Biochemist: What is the starting design, and how does it sit on the target, archaeal small ribosomal subunit protein uS5?

Target: MSKPYRRGTSNAGRSRDSRREGSEDRRGPSQFENWKPRTRLGKMVKNGDITSINEIFLQNKRIMDIEIVDMLVPGLEETILDVRRVQRQTDAGRKTAFQAIAAVGNRNGIIGVESGKDVSMGTAIRNAIKNAKLQIIPVKRGCGSWECACHDPHSIPLSVSGKCASVTARILPGPRGLGLVTGEAAKKVLKLAGIEDCWSRTSGDTRTTTNYVKAVFEALKATYHVQNPADW

Starting nanobody: QVQLVESGGGLVQAGGSLRLSCAASGFISDDNMSGWYRQAPGKQRELVAAIDDGGGKKYADFVEGRFTISRGNAKNTVYLQMNSLSVEDTAVYYCATWNYPPDGGYEEYWGQGTQVTVSS

Computed backbone of the complex, before any changes:
């Protein structure tokens, strides 16, 4: 099989799909060879002792090495939810920086949301994405309908709530075909988590995008933290 | 238990109008959603319109402004006003209600359906 030189003409990266044959086709092995894990969890991932992100979720362990996410959950989709200029009062006067908020997800029950800041907009965005990856969580999805008997995880199994500052978001299961009846920023988060049908109730100032999407993210965390009959 | 009874179906000429009603008996939680689904022969059941307890509404794309969902006052009644009907609207129309009790679960109830037939 010939090499796809067209993709090799630019800066190298993970531009190729996992291609058959020439197992070296994924640049992943060389990408991680020089990684020196800073945590025991990172060592276990690099050594191959942990091969699935679900093993980490089950142990409820904090991810501190970004390489864990890149290795175990490759190809996370990234979305920038908002970027704003912010000002901070310092001893030297007011300074301008940028704050970005990003979401990452696999459209299949993994989602992460977090903000990042820097004096540079580009770096604030990169920080937000990195931070969102470190905050990934599993989202329990379900149908919950005994009459539809579809058993597809198109929604969530029960109502959940989350809040951030003065914003409270409650996400409620929706029937098949409802779609996402939520604010626009929440739709982006929910789609990345793989939720197709739900609706929401909110309180507080949802024009504050950071607080709004973080409240939604906290609600999604609760899908595994509430007593629920979704596994029945 | 909640029981749902649909009414208002029947035969109508293309371009005509029908008003479907759905009456609920039993307990309806403070947080709830009601809606109308339809199923034509050989097709899957599809959402037509939904309304929540606060009056928020959702319509399927094919409705294109022709239908209006609404609630009655204190009678636990949901209406679907259907205008400008075409032959493609011929189907059995089902009322559904979803209760969201405080314990975090939800309950789903369906009516038995009412036939709507649009003749050319």
């Amino acid at each position: 099989m010939s090499k796809p030189y067209r993709r090799g003409t630019s800066n190298a990266g993970r531009s190729r799909d996992s291609r058959r044959e020439g197992s070296e086709d994924r640049r992943g092995p060389s990408q991680f060879e020089n990684w020196k894990p800073r945590t025991r969890l990172g060592k276990m991932v690099k050594n191959g002792d942990i091969t699935s992100i679900n093993e980490i979720f089950l142990q409820n362990k904090r991810i501190m090495d970004i390489e864990i996410v890149d290795m175990l959950v490759p190809g996370l989709e990234e979305t920038i939810l908002d970027v704003r200029r912010v000002q901070r009062q310092t001893d030297a006067g007011r300074k301008t920086a940028f704050q970005a908020i990003a979401a990452v997800g696999n459209r299949n029950g993994i989602i992460g949301v977090e903000s990042g800041k820097d004096v540079s907009m580009g770096t604030a965005i990169r920080n937000a994405i990195k931070n969102a990856k470190l905050q990934i969580i599993p989202v329990k999805r379900g149908c919950g309908s005994w009459e539809c008997a579809c058993h597809d995880p198109h929604s969530i199994p029960l109502s959940v709530s989350g809040k951030c500052a003065s914003v409270t978001a409650r996400i409620l299961p929706g029937p098949r075909g409802l779609g996402l009846v939520t604010g626009e920023a929440a739709k982006k988060v929910l789609k990345l988590a793989g939720i197709e049908d739900c609706w929401s109730r909110t309180s507080g100032d949802t024009r504050t995008t950071t607080n709004y999407v973080k409240a939604v993210f906290e609600a999604l965390k609760a899908t595994y933290h509430v007593q629920n009959p979704a596994d029945w | 238990q909640v029981q749902l009874v649909e009414s208002g179906g029947g035969l109508v000429q293309a371009g005509g109008s029908l008003r479907l009603s759905c009456a609920a008996s039993g307990f309806i939680s403070d947080d709830n959603m009601s809606g109308w689904y339809r199923q034509a022969p050989g097709k899957q059941r599809e959402l037509v319109a939904a309304i929540d307890d606060g009056g928020g509404k959702k319509y399927a794309d094919f409705v294109e402004g022709r239908f209006t969902i609404s609630r009655g006052n204190a009678k636990n009644t949901v209406y679907l006003q259907m205008n400008s009907l075409s032959v493609e609207d011929t189907a059995v129309y089902y009322c559904a209600t979803w209760n969201y009790p405080p314990d975090g679960g939800y309950e789903e109830y369906w009516g038995q359906g009412t036939q709507v037939t649009v003749s050319s």

Structural biologist: The structures and binding outcomes here are all predictions, with no measurements behind them. Numbering runs sequentially along each chain, without an antibody scheme, and every substitution is in the binder.

The binder's Tyr100, in CDR3, lies against target Leu172, Pro173 and Trp199. Its Met33, Tyr37, Leu47 and Trp98 cover the target loop from Pro175 to Leu178. Binder Asp31 forms salt bridges with target Arg170 and Arg201, and binder Asp53 also pairs with the latter.

Biochemist: Does combining asparagine 32 to threonine, glycine 54 to alanine and tyrosine 100 to phenylalanine weaken binding?

Structural biologist: Yes, predicted binding is far weaker, so the start stays. Binder Asn32 only grazes target Trp199 and Gly54 has no steady partner, but Tyr100 hydrogen-bonds to target Trp199 and the Pro173 backbone. Losing its hydroxyl may matter, though the variant cannot be placed reliably and this trial isolates no substitution.

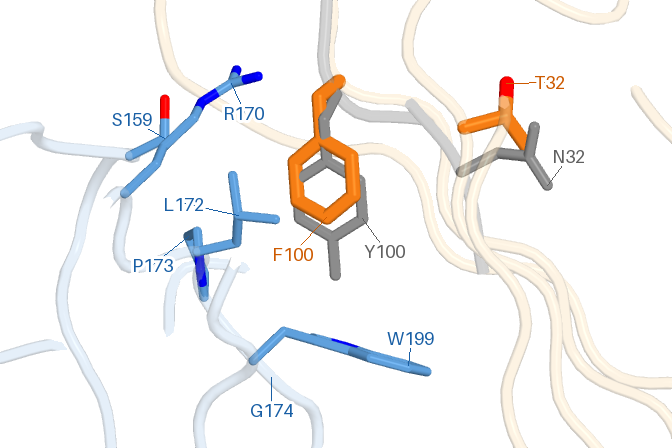
Tyrosine 100 to phenylalanine and asparagine 32 to threonine, with old side chains gray, new ones orange, and target residues including Leu172, Pro173 and Trp199 blue. Each close-up shows one of several predicted models, with close polar atoms joined by dashes; some don't hold up in repeat predictions, and the text doesn't count them.

Biochemist: How would you classify proline 101 to tyrosine with tyrosine 106 to glycine: enhancing, reducing or neutral?

Structural biologist: Affinity-reducing, by prediction, so neither is kept. In CDR3, Tyr106 rests on target Gly144 and Pro173 and hydrogen-bonds to the Ser145 backbone, whereas glycine merely brushes target Trp146. The new Tyr101 scarcely reaches target Arg170. Losing the ring at 106 is the likelier cause, though the two effects are not separated.

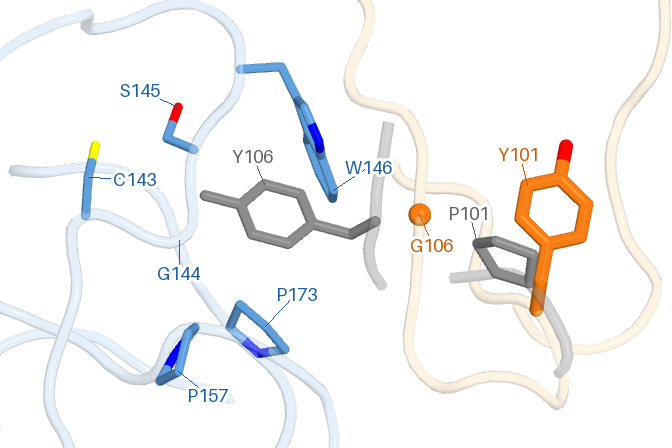
Tyrosine 106 to glycine and proline 101 to tyrosine, with target Gly144, Ser145, Trp146 and Pro173.

Biochemist: What would you expect from aspartate 31 to glutamate with lysine 57 to threonine?

Structural biologist: Stronger predicted binding, making this the best design so far. Glu31, in CDR1, keeps both salt bridges and also packs against target Arg170, Leu172 and Arg201, plausibly thanks to its extra methylene. Binder position 57 has no steady contact either way. The pose shifts and binder Glu107 meets target Trp146, so the gain cannot be pinned on one change.

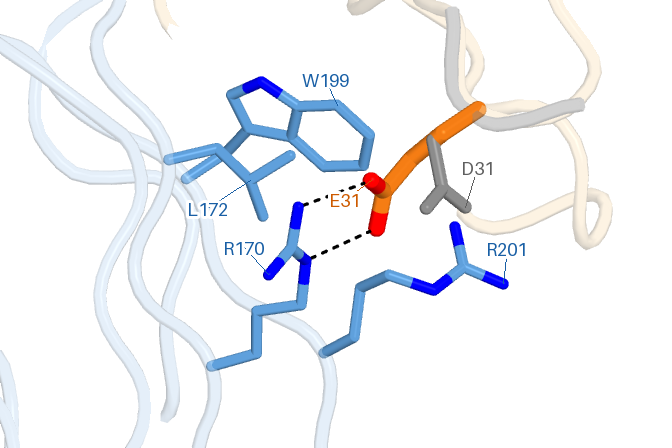
Aspartate 31 to glutamate, with target Arg170, Leu172, Trp199 and Arg201.

Biochemist: How is binding affected by asparagine 32 to methionine?

Structural biologist: Hardly at all in the prediction, and Asn32 stays. Methionine gives up a glancing touch on target Trp199 and finds no lasting partner. Contacts gained and lost elsewhere seem to balance.

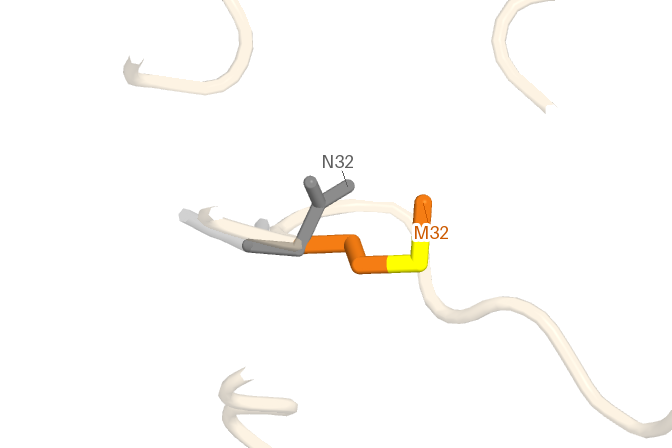
Asparagine 32 to methionine, with no target residue close enough to draw.

Biochemist: Does glutamate 31 to glutamine with glycine 104 to valine hurt or help?

Structural biologist: Neither, as modelled, so the pair is not carried forward. Gln31 loses the salt bridges but hydrogen-bonds to target Arg170 and lies against Leu172 and Trp199. Binder Asp52 picks up a salt bridge with target Arg201, which may compensate. Val104, in CDR3, makes no stable contact.

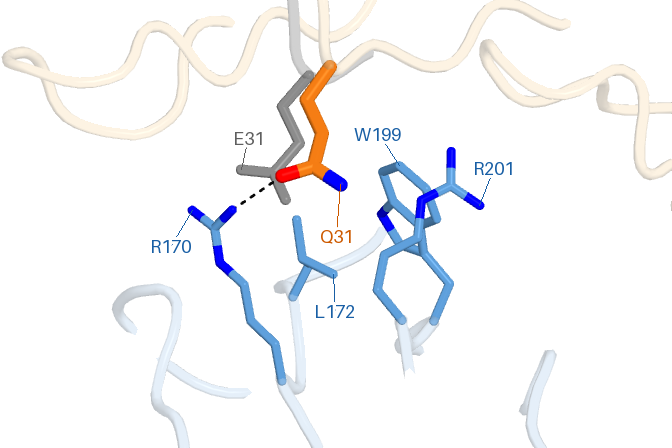
Glutamate 31 to glutamine, with target Arg170, Leu172, Trp199 and Arg201.

Biochemist: True or false: with glutamate 108 to methionine, binding about equals that of the best design so far?

Structural biologist: True, by prediction, so Glu108 remains. This CDR3 glutamate only skims target Glu147 and Pro175. Methionine settles against that proline, but the added contact brings no evident benefit.

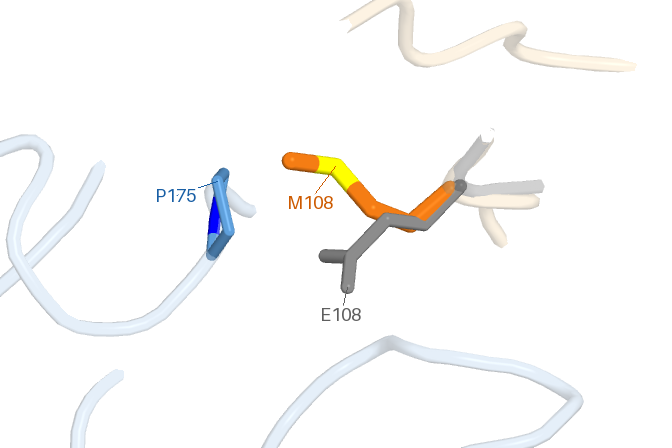
Glutamate 108 to methionine, with target Pro175.

Biochemist: Does tyrosine 100 to phenylalanine alone make a weaker binder?

Structural biologist: Yes, it is predicted to be weaker and is dropped. The ring still lies on target Leu172 and Trp199, but the hydrogen bonds disappear, along with the packing on target Pro173. Since only the hydroxyl is removed, this site appears to reward a polar tip.

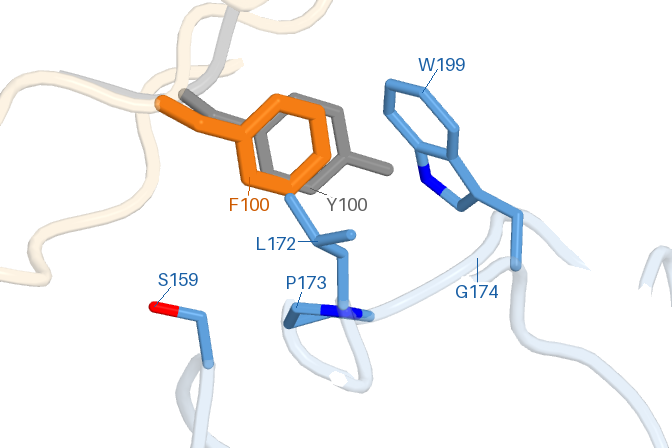
Tyrosine 100 to phenylalanine, with target Leu172, Pro173 and Trp199.

Biochemist: Is tyrosine 100 to glutamate enhancing, reducing or neutral?

Structural biologist: It enhances computed affinity and becomes the best design so far. Glu100 gives up tyrosine's contacts with target Pro173 and Trp199 but stays against Leu172, hydrogen-bonds to Ser159 and forms a salt bridge with Arg170. Elsewhere, binder Arg45 pairs with target Glu147. Position 100 apparently can use different polar partners, none of which phenylalanine's ring can bond to in this way.

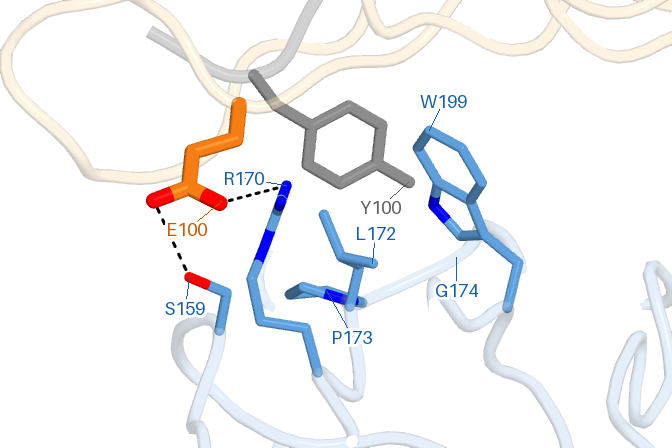
Tyrosine 100 to glutamate, with target Ser159, Arg170 and Leu172.

Biochemist: What should aspartate 52 to phenylalanine do, if anything?

Structural biologist: It is expected to weaken binding greatly, so Asp52 stays. This CDR2 aspartate is only just in reach of target Arg201, while phenylalanine packs against Val181 and Trp199. However, binder Met33 loses target Val181, binder Trp98 loses target Leu178, and binder Glu100 loses its bond to target Ser159. The ring may unsettle this arrangement, although the contacts hardly explain so large a drop.

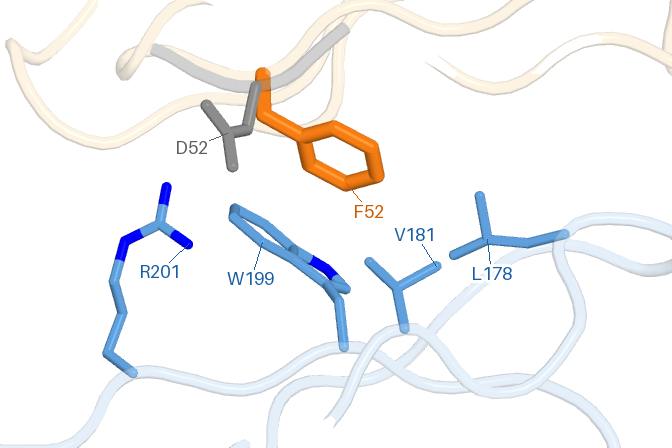
Aspartate 52 to phenylalanine, with target Leu178, Val181, Trp199 and Arg201.

Biochemist: How does binding respond to lysine 58 to arginine, glutamate 100 to phenylalanine and glutamate 108 to glutamine together?

Structural biologist: Very negatively in the prediction, and none is kept. Beforehand, binder Lys58 bonds to the backbone of target Leu178, Glu100 to target Ser159 and Arg170, and Glu108 to target Ser145. The variant has no dependable pose. Losing the polar group at 100 fits the earlier pattern, but the other substitutions may contribute.

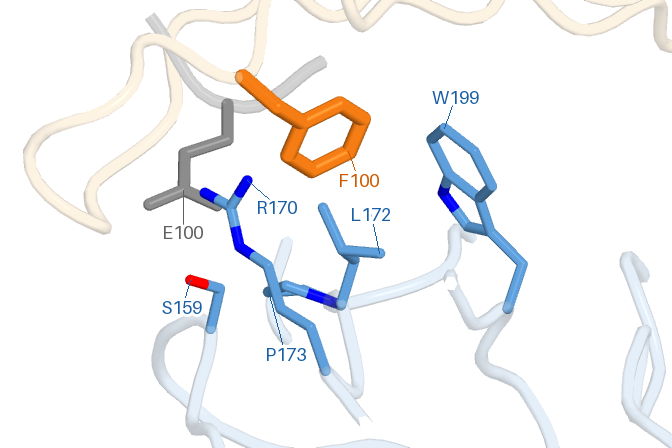
Glutamate 100 to phenylalanine, with target Ser159, Arg170 and Leu172.

Biochemist: Take aspartate 52 to phenylalanine, glutamate 100 to tyrosine and proline 101 to tyrosine. Does that hurt or help?

Structural biologist: It helps predicted binding, giving a new best design so far. The pose shifts, and Phe52 now covers the hydrophobic patch of target Leu178, Val181 and Trp199. Tyr100 trades glutamate's partners for its earlier bonds to target Pro173 and Trp199. The backbone of Tyr101 hydrogen-bonds to target Arg170, where proline had no steady contact.

Phe52 fares badly alongside Glu100 and Pro101, so its value seems to depend on the CDR3 sequence. The credit belongs to the combination.

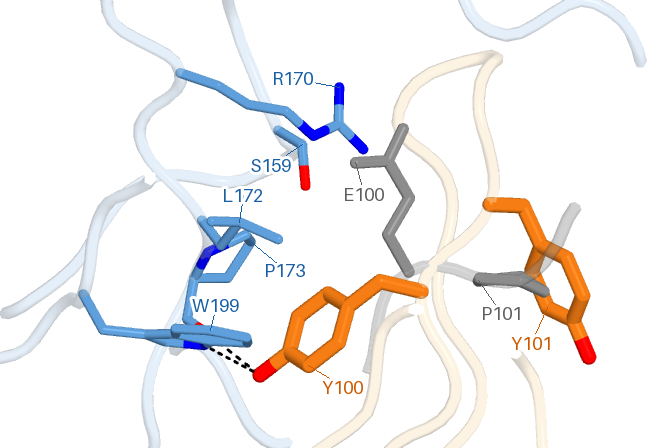
Glutamate 100 to tyrosine and proline 101 to tyrosine, with target Arg170, Leu172, Pro173 and Trp199.

Biochemist: Suppose I claim that asparagine 32 to tryptophan leaves binding about equal. True or false?

Structural biologist: True, as computed, and Asn32 is retained. Even this large ring only grazes target Trp199, as asparagine does, suggesting that position 32 lies at the edge of the interface.

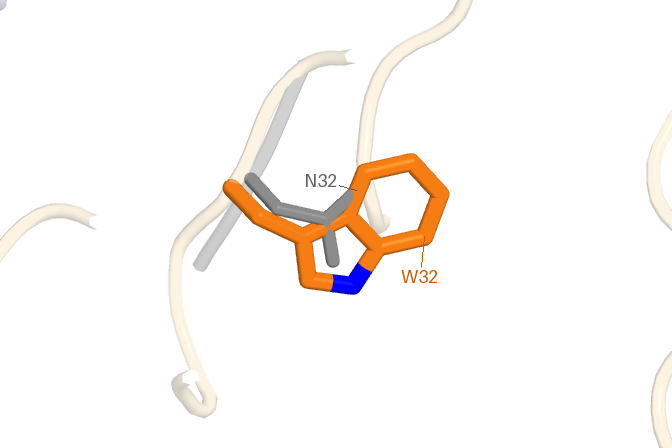
Asparagine 32 to tryptophan, with no target residue near enough to show.

Biochemist: Is binding weaker with asparagine 32 to tyrosine, phenylalanine 52 to aspartate and glutamate 107 to proline?

Structural biologist: Yes, far weaker by prediction, so all are dropped. No trustworthy pose emerges. Aspartate removes the ring covering target Leu178, Val181 and Trp199, a plausible cost. Binder Asn32 and Glu107 have little or no contact to lose, but proline could also distort CDR3.

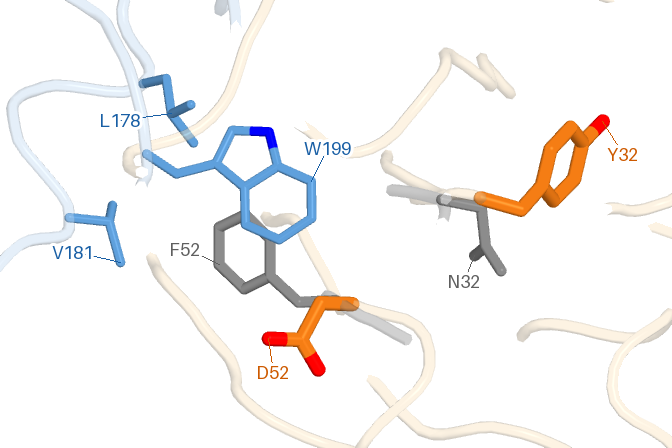
Phenylalanine 52 to aspartate and asparagine 32 to tyrosine, laid onto the earlier design's pose, with target Leu178, Val181 and Trp199.

Biochemist: How would you classify tryptophan 98 to arginine, tyrosine 100 to leucine and proline 102 to leucine together?

Structural biologist: Strongly affinity-reducing in the prediction, and they are not kept. Binder Trp98 rests on target Pro175 and bonds to the Gly144 backbone, while binder Pro102 just brushes target Arg170. The substitutions remove two aromatic side chains from CDR3, along with Tyr100's hydroxyl. That probably matters, but the variant cannot be positioned with confidence and the individual effects are unknown.

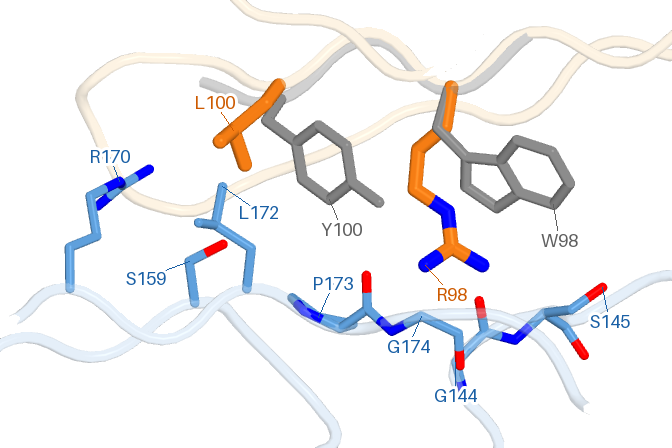
Tyrosine 100 to leucine and tryptophan 98 to arginine, laid onto the earlier design's pose, with target Gly144, Arg170, Leu172 and Pro173.

Biochemist: Which design ranks highest overall?

Structural biologist: The one carrying aspartate 31 to glutamate, aspartate 52 to phenylalanine, lysine 57 to threonine and proline 101 to tyrosine. It is predicted to bind far better than the start, with a confidently modelled interface.

Final design: QVQLVESGGGLVQAGGSLRLSCAASGFISDENMSGWYRQAPGKQRELVAAIFDGGGTKYADFVEGRFTISRGNAKNTVYLQMNSLSVEDTAVYYCATWNYYPDGGYEEYWGQGTQVTVSS

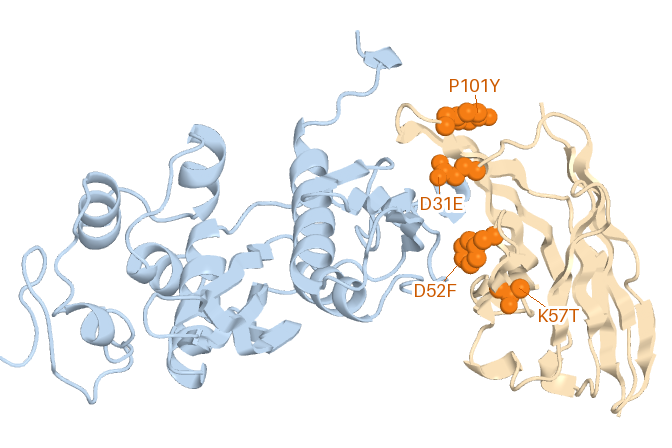
The whole final complex, with the target pale blue, the binder pale orange and side chains that differ from the start as orange spheres.

Biochemist: What does this target want from a binder?

Structural biologist: The predictions favor hydrophobic packing accompanied by specific polar bonds. At binder position 100, they favor a side chain that both lies on target Leu172 and hydrogen-bonds, as tyrosine and glutamate do. Facing target Arg170 and Arg201, the top design has Glu31 and Asp53, though Gln31 appears tolerated while Asp52 is present. Phe52 suits the target's Leu178, Val181 and Trp199 patch in the company of binder Tyr100 and Tyr101.

They also favor keeping the binder's aromatic Trp98 and Tyr106 against target Pro175 and Pro173, although that evidence comes from combined substitutions. Single changes at binder positions 32 and 108 offer little. The things to avoid are phenylalanine at 100, stripping CDR3 of its rings without supplying new bonds, and pairing Phe52 with Glu100 and Pro101.